# Mutating a minibinder against a BrnT family toxin

The target was a BrnT family toxin from Actinomycetes.

Target sequence: MGFEWPDWAIAHLVGVEPSEVRQVLAASRRWPRPAFDGQVAVLTVWGRTTAGRPLIVVTRQRDDWTWVIIGARALRAEELAQFEEWESGNTA

Starting binder sequence: MSLDEIFEWVEENFPDNARLFRPFRREAEELGGDALRHVRMFLRLDIGLSGDPEARRLVEEMLRRLQ

In silico complex, binder last:
Amino acid sequence: MGFEWPDWAIAHLVGVEPSEVRQVLAASRRWPRPAFDGQVAVLTVWGRTTAGRPLIVVTRQRDDWTWVIIGARALRAEELAQFEEWESGNTA
Amino acid sequence: MSLDEIFEWVEENFPDNARLFRPFRREAEELGGDALRHVRMFLRLDIGLSGDPEARRLVEEMLRRLQ
Repeated sequence: MGFEWPDWAIAHLVGVEPSEVRQVLAASRRWPRPAFDGQVAVLTVWGRTTAGRPLIVVTRQRDDWTWVIIGARALRAEELAQFEEWESGNTA
Repeated sequence: MSLDEIFEWVEENFPDNARLFRPFRREAEELGGDALRHVRMFLRLDIGLSGDPEARRLVEEMLRRLQ
């Protein structure tokens, strides 16, 4: 499985290290959600780093098994509340 | 292969991932019109993240049937 980091994608990591993105994507407990970037179908993944930090990661498929990380940031307050609600439903 | 058949396949082969697939499919359908594209992305990303070559092979086989 391949995730690619084009130079412009690193610039789109807002207060987030590439290692934190990898932790979210590798976590057993993650929330994949469909989205669009304009007309382009993308996949977002909401999850926590190993340290528990809640992030959203935006991926776009480049090839069958290669993804591009097009952005990542910490969840905003309203998003965190939604994510915490999702977490409680999946832990029960 | 229909989306219902995909879900049944995921439930049988990857039960832990099946819990994520049902709500994901609903959200993709609500976005309108392109649920199949998002489902293909989900299967490759979420199931393939395990790094298991057999899981990857099964996903590729199933995606060929979706056409």

All structures and binding outcomes described here came from computation, and none was measured.

## Round 1: R44L + L45Q

R44L + L45Q was predicted to impair binding, so the starting design remained the incumbent. In binder helix 3, R44 had formed a salt bridge with target D64 and leaned against W65, while L45 had nestled among target F3, L43 and W67. The variant could not be placed reliably on the target. Burying a polar glutamine among those hydrophobic residues was a plausible cost, but the mutations were not separated.

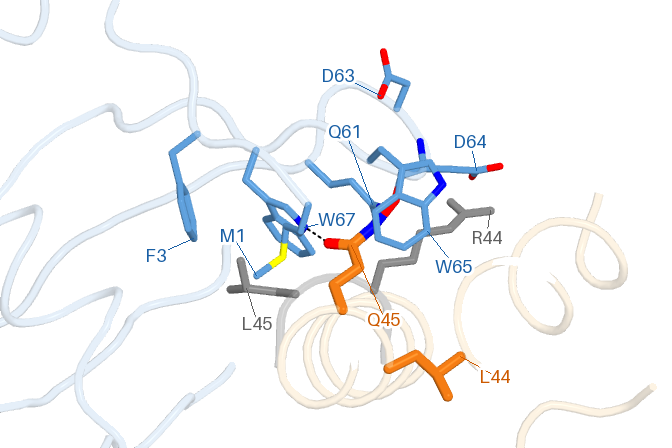
R44L + L45Q near target F3, D64, W65 and W67, with old side chains in gray, new ones in orange and target residues in blue. These views use one predicted model apiece and draw its polar contacts as dashes; the text counts only contacts that most of the models share.

## Round 2: H38W + M41L

Predicted affinity fell with H38W + M41L, and the pair was discarded. H38, in helix 3, had touched target P34, F36 and A41 and hydrogen-bonded to the backbone of A35 and V42. Binder M41 had rested against target A41, V42 and L43. No dependable complex emerged, perhaps because the bulkier tryptophan could not reproduce histidine's hydrogen bonds.

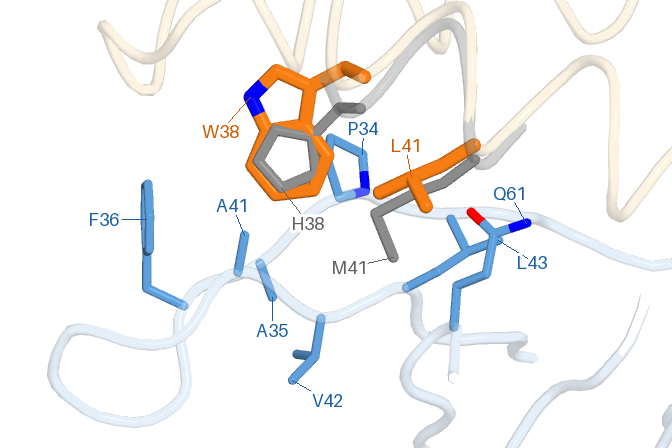
H38W + M41L beside target P34, A35, F36, A41, V42 and L43.

## Round 3: R44T

R44T was predicted to be strongly beneficial, and this variant became the incumbent. Threonine gave up the salt bridge to target D64, but kept contact with W65 and gained a hydrogen bond to Q61. A short polar side chain probably suited this site better than a long, flexible arginine, which is costly to immobilize and to strip of water.

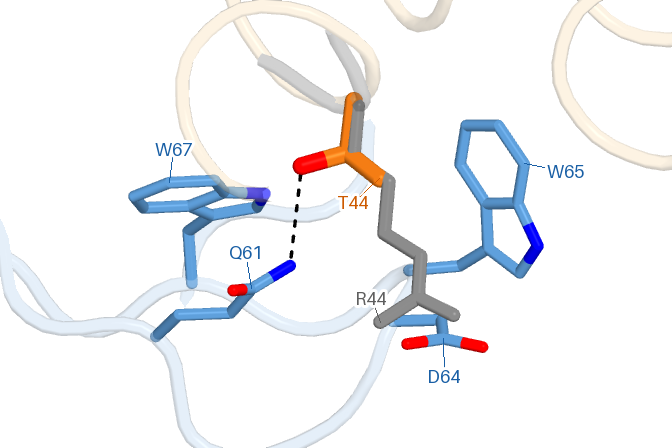
R44T with target Q61, D64, W65 and W67.

## Round 4: L45I

With L45I, predicted affinity fell sharply, and leucine was retained. L45 had occupied the patch formed by target F3, L43 and W67, whereas the variant's binding position was uncertain. Isoleucine matches leucine in size but branches at the β-carbon, next to the backbone, so shape apparently mattered here as well as hydrophobicity.

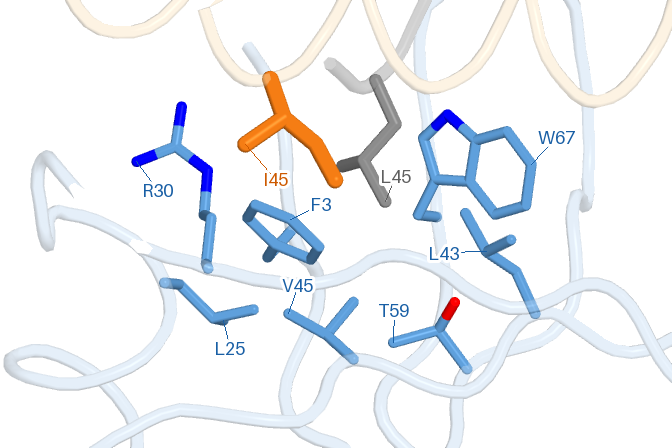
L45I among target F3, L43, V45 and W67.

## Round 5: L20N

L20N, in helix 2, was predicted to be neutral and was not adopted. Leucine had lain against target W86, while asparagine hydrogen-bonded to W86 and to the backbone of target R30. The new polar interactions seemed to repay the lost hydrophobic contact without exceeding it.

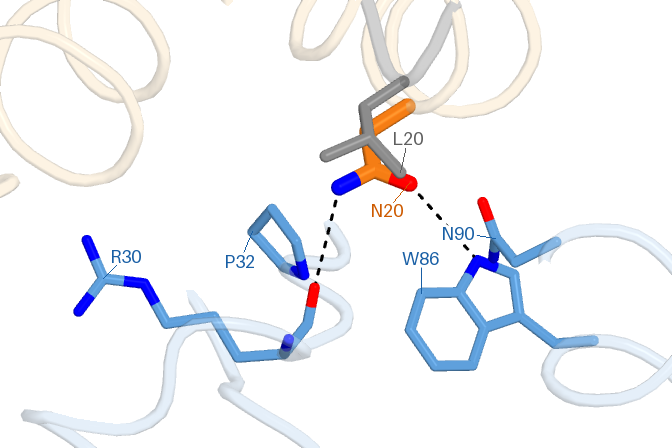
L20N near target R30, P32 and W86.

## Round 6: H38I

H38I was predicted to be severely deleterious, leaving the incumbent unchanged. The variant had no trustworthy modelled arrangement with the target. Isoleucine offers neither a flat ring to lay against target P34 and F36 nor side-chain nitrogens to bond with the backbone of A35 and V42. Together with round 2, this suggested a need for histidine's particular size and polarity.

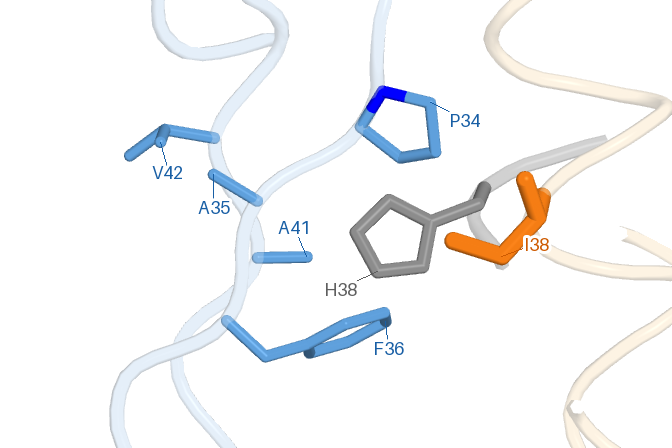
H38I beside target P34, A35, F36, A41 and V42.

## Round 7: D46I

Predicted affinity rose with D46I, which joined R44T in the incumbent. This helix 3 aspartate had formed a salt bridge with target R30. Isoleucine instead hydrogen-bonded to R30 through its own backbone and made contact with target P32. Covering the nonpolar proline ring was probably worth more than the charge pair, for which water competes.

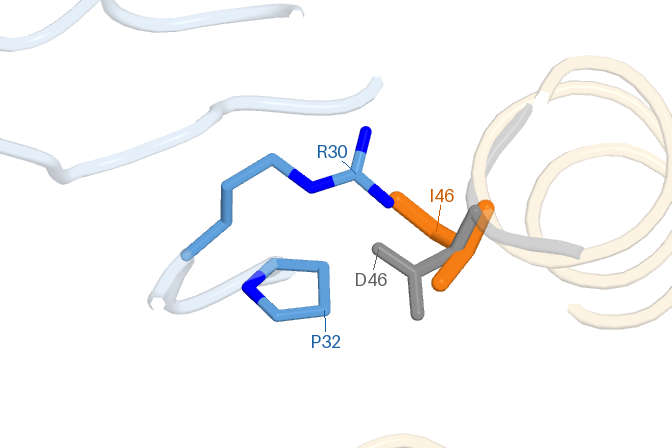
D46I with target R30 and P32.

## Round 8: P23A + L49N

P23A + L49N was predicted to improve binding, and both mutations were carried forward. Binder position 23 had no persistent target contact before or after. In helix 3, L49 had pressed against target W65, whereas N49 only grazed M1, F3 and W65. These contacts did not explain the gain. Removing a proline may have steadied helix 2, or asparagine may have suited the interface rim, but neither was tested alone.

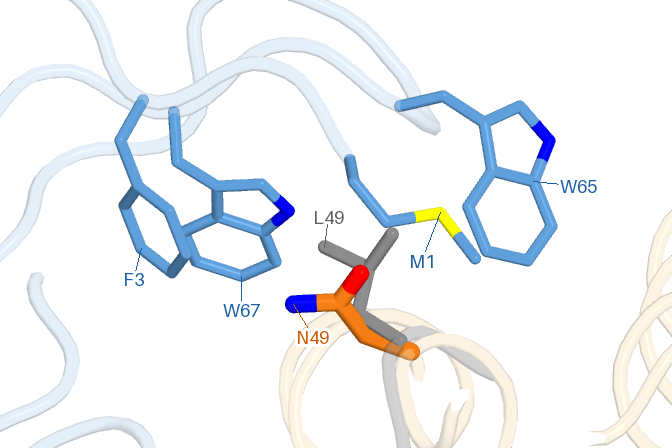
L49N near target M1, F3, W65 and W67.

## Round 9: L45Y + L63V

L45Y + L63V left predicted affinity about level, and the incumbent stood. Tyrosine kept the contacts with target F3, L43 and W67, reached L25, R30 and V45, and hydrogen-bonded to R30 and the backbone of L25. In binder helix 4, V63 retained little of leucine's contact with target D64. Position 45 thus appeared to have room for a ring, although any benefit may have been offset by the cost of burying its hydroxyl or by L63V.

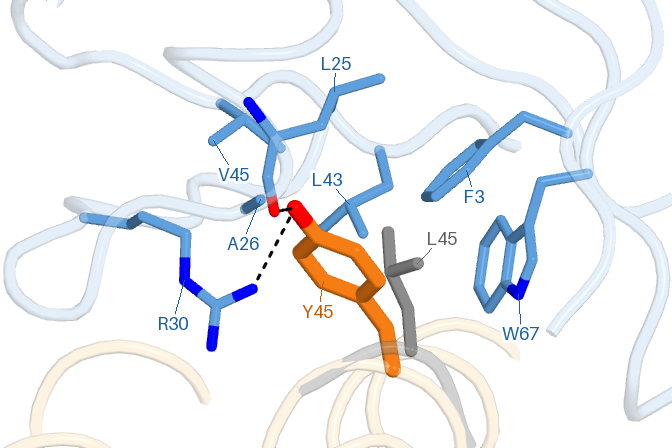
L45Y among target F3, L25, R30, L43, V45 and W67.

## Round 10: T44R + N49L

T44R + N49L, which restored two starting residues, was predicted to impair binding greatly and was rejected. T44 had hydrogen-bonded to target Q61 and touched D64 and W65, while N49 had only skimmed the target. The variant's contacts could not be assigned with confidence. Losing threonine was a likely cause given round 3, though N49L may have contributed.

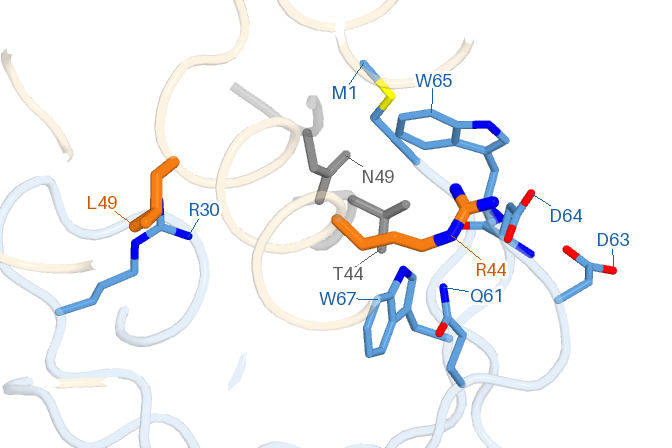
T44R + N49L laid onto the earlier design's pose, near target M1, Q61, D64 and W65.

## Round 11: A28F + L63I

A28F + L63I was predicted to be deleterious, and neither mutation was kept. In helix 2, phenylalanine touched target P34 as alanine had, finding no new partner despite its size. Binder I63 largely withdrew from target D64. Either unproductive bulk at position 28 or the looser fit at position 63 could have been responsible.

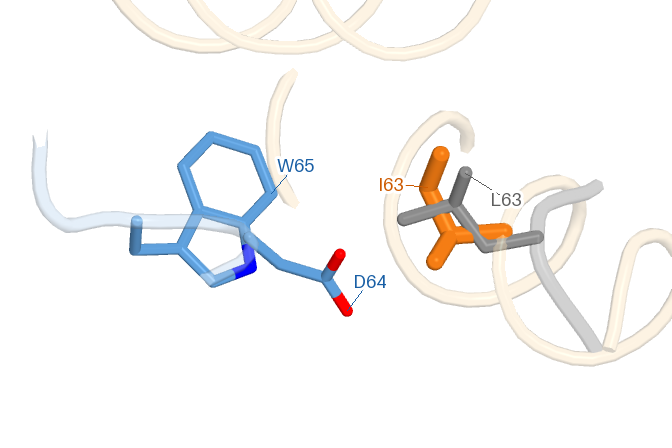
L63I beside target D64 and W65.

## Round 12: E8R

The charge reversal E8R was predicted to be neutral and was set aside. Neither side chain at this helix 1 position maintained contact with the target, which probably explained the tolerance. Elsewhere, binder R19 gained a hydrogen bond to the backbone of target G89, without evident benefit.

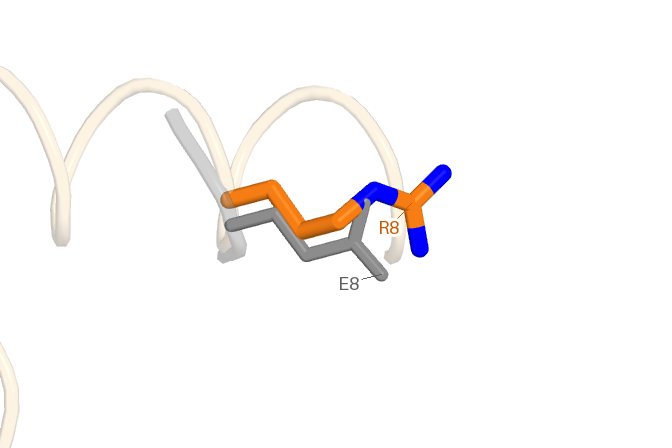
E8R, with no target residue close enough to be drawn.

## Round 13: E27N + M41A

Predicted affinity fell with E27N + M41A, so the incumbent was retained. In helix 2, N27 still touched target P34 but lost glutamate's salt bridge to R33. Binder M41 had spanned target A41, V42, L43, Q61 and W67; alanine packed only against L43, with a hydrogen bond from its backbone to Q61. Both the lost charge and the lost bulk could have mattered, and a regained bond from the binder's I46 backbone to target R30 did not compensate.

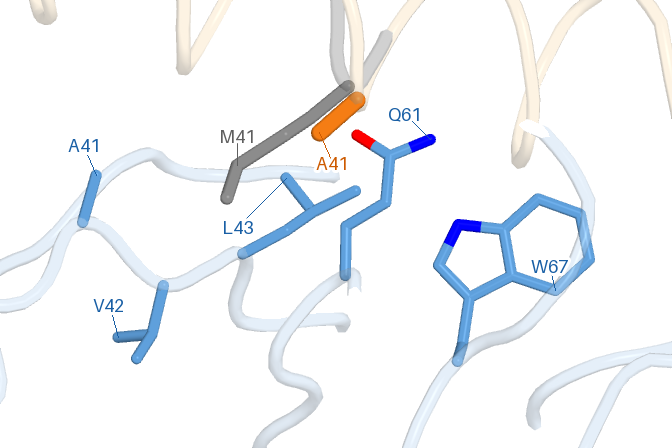
M41A with target A41, V42, L43, Q61 and W67.

## Round 14: M41L

M41L alone was predicted to be neutral, and methionine stayed. Leucine preserved the contacts with target A41, V42, L43 and Q61, though not W67. Binder T44 also lost touch with target D64, as did binder L45 with target L43. A medium-sized hydrophobic residue seemed sufficient here, which pointed to H38W as the likelier liability in round 2.

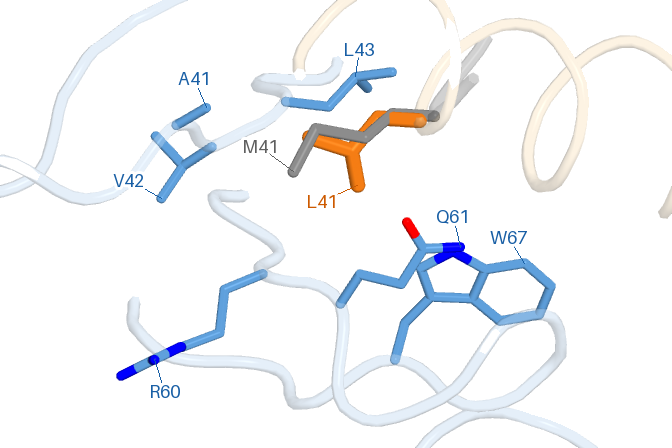
M41L with target A41, V42, L43, Q61 and W67.

## Round 15: G33I

G33I was predicted to impair binding severely and was discarded. This loop glycine had only brushed target F36. Isoleucine settled against target F36 and A41, but binder H38 lost its contacts with P34 and F36 and its hydrogen bond to the A35 backbone. The added side chain may have displaced the histidine, or distorted a loop that relied on glycine's flexibility.

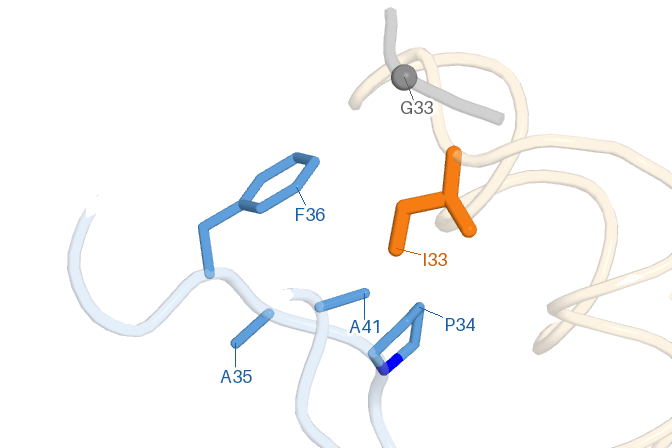
G33I near target P34, A35, F36 and A41.

## Round 16: L45V + E60K

L45V + E60K brought a large fall in predicted affinity and was not carried forward. Valine still met target F3, L43 and W67, but in helix 4, K60 lost glutamate's contact with target W65 and scarcely reached M1. Binder I46 gained contacts with target R30 and L43, while H38 lost its hold on target F36 and the backbone of A35 and V42. The binder may have shifted to seat the shorter, β-branched valine, although the share due to E60K was unknown.

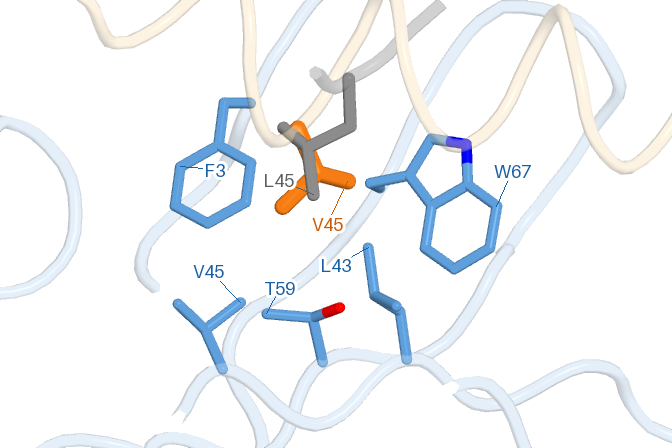
L45V among target F3, L43, V45, T59 and W67.

## Round 17: R19H + L63F

R19H + L63F was predicted to be strongly deleterious, and the incumbent held. Position 19, in helix 2, exchanged a faint contact with target A92 for one with T91. Binder F63 lay against target D64, as leucine had. These small differences did not account for so large a loss.

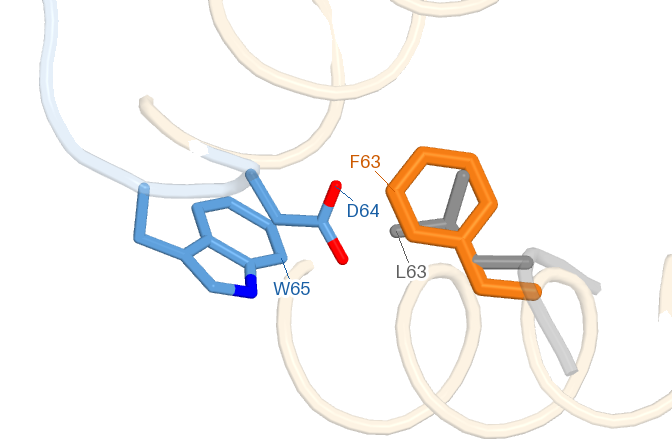
L63F beside target D64 and W65.

## Round 18: E60L

E60L was predicted to impair binding, and glutamate was kept. Both side chains rested against target W65, but binder T44 lost its contact with target D64. The same loss had been tolerated in round 14, so the contacts offered little explanation. Glutamate may have been better able to touch the tryptophan while keeping its tip in water.

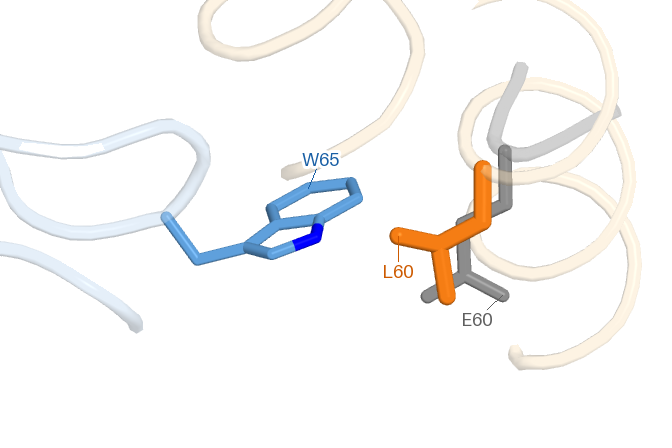
E60L next to target W65.

## The final design

The best design carried P23A + R44T + D46I + L49N. It was predicted to bind far better than the start, and its interface was modelled with confidence.

Final binder sequence: MSLDEIFEWVEENFPDNARLFRAFRREAEELGGDALRHVRMFLTLIIGNSGDPEARRLVEEMLRRLQ

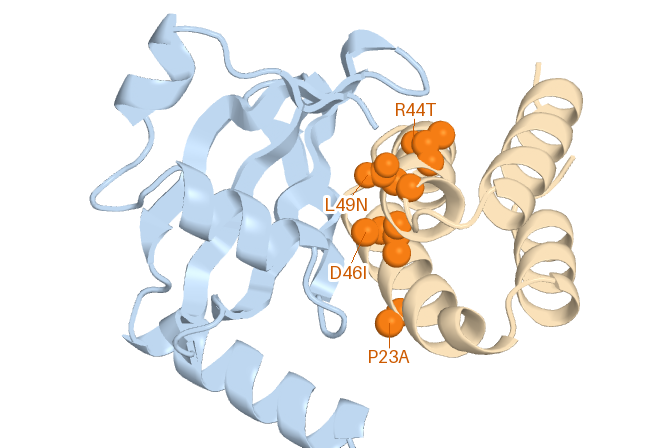
The final complex, with the target in pale blue, the binder in pale orange and side chains that differ from the start as orange spheres.

## What the predictions favored

The modelled interface rested mainly on binder helices 2 and 3 lying across the target's strands. In helix 3, the predictions favored histidine at 38 to bond with the backbone of target A35 and V42, methionine or leucine at 41, and a compact, polar threonine at 44 beside target Q61. Position 45 suited leucine against target F3, L43 and W67, with tyrosine apparently tolerated, and position 46 suited nonpolar isoleucine over target P32.

In helix 2, nonpolar F24, A28 and L31 covered the target stretch from P32 to F36, while E27 paired with target R33. In helix 4, R56, V59 and E60 flanked target W65, and L63 met target D64. Binder A23 and N49 were supported only as a pair.

The predictions disfavored arginine at 44, β-branched residues at 45, bulk at G33, and the replacements tried for H38 and E60. They also disfavored removing the charge at 27 together with the bulk at 41. Added contacts did not reliably raise predicted affinity, least of all when they came at the expense of those made by H38.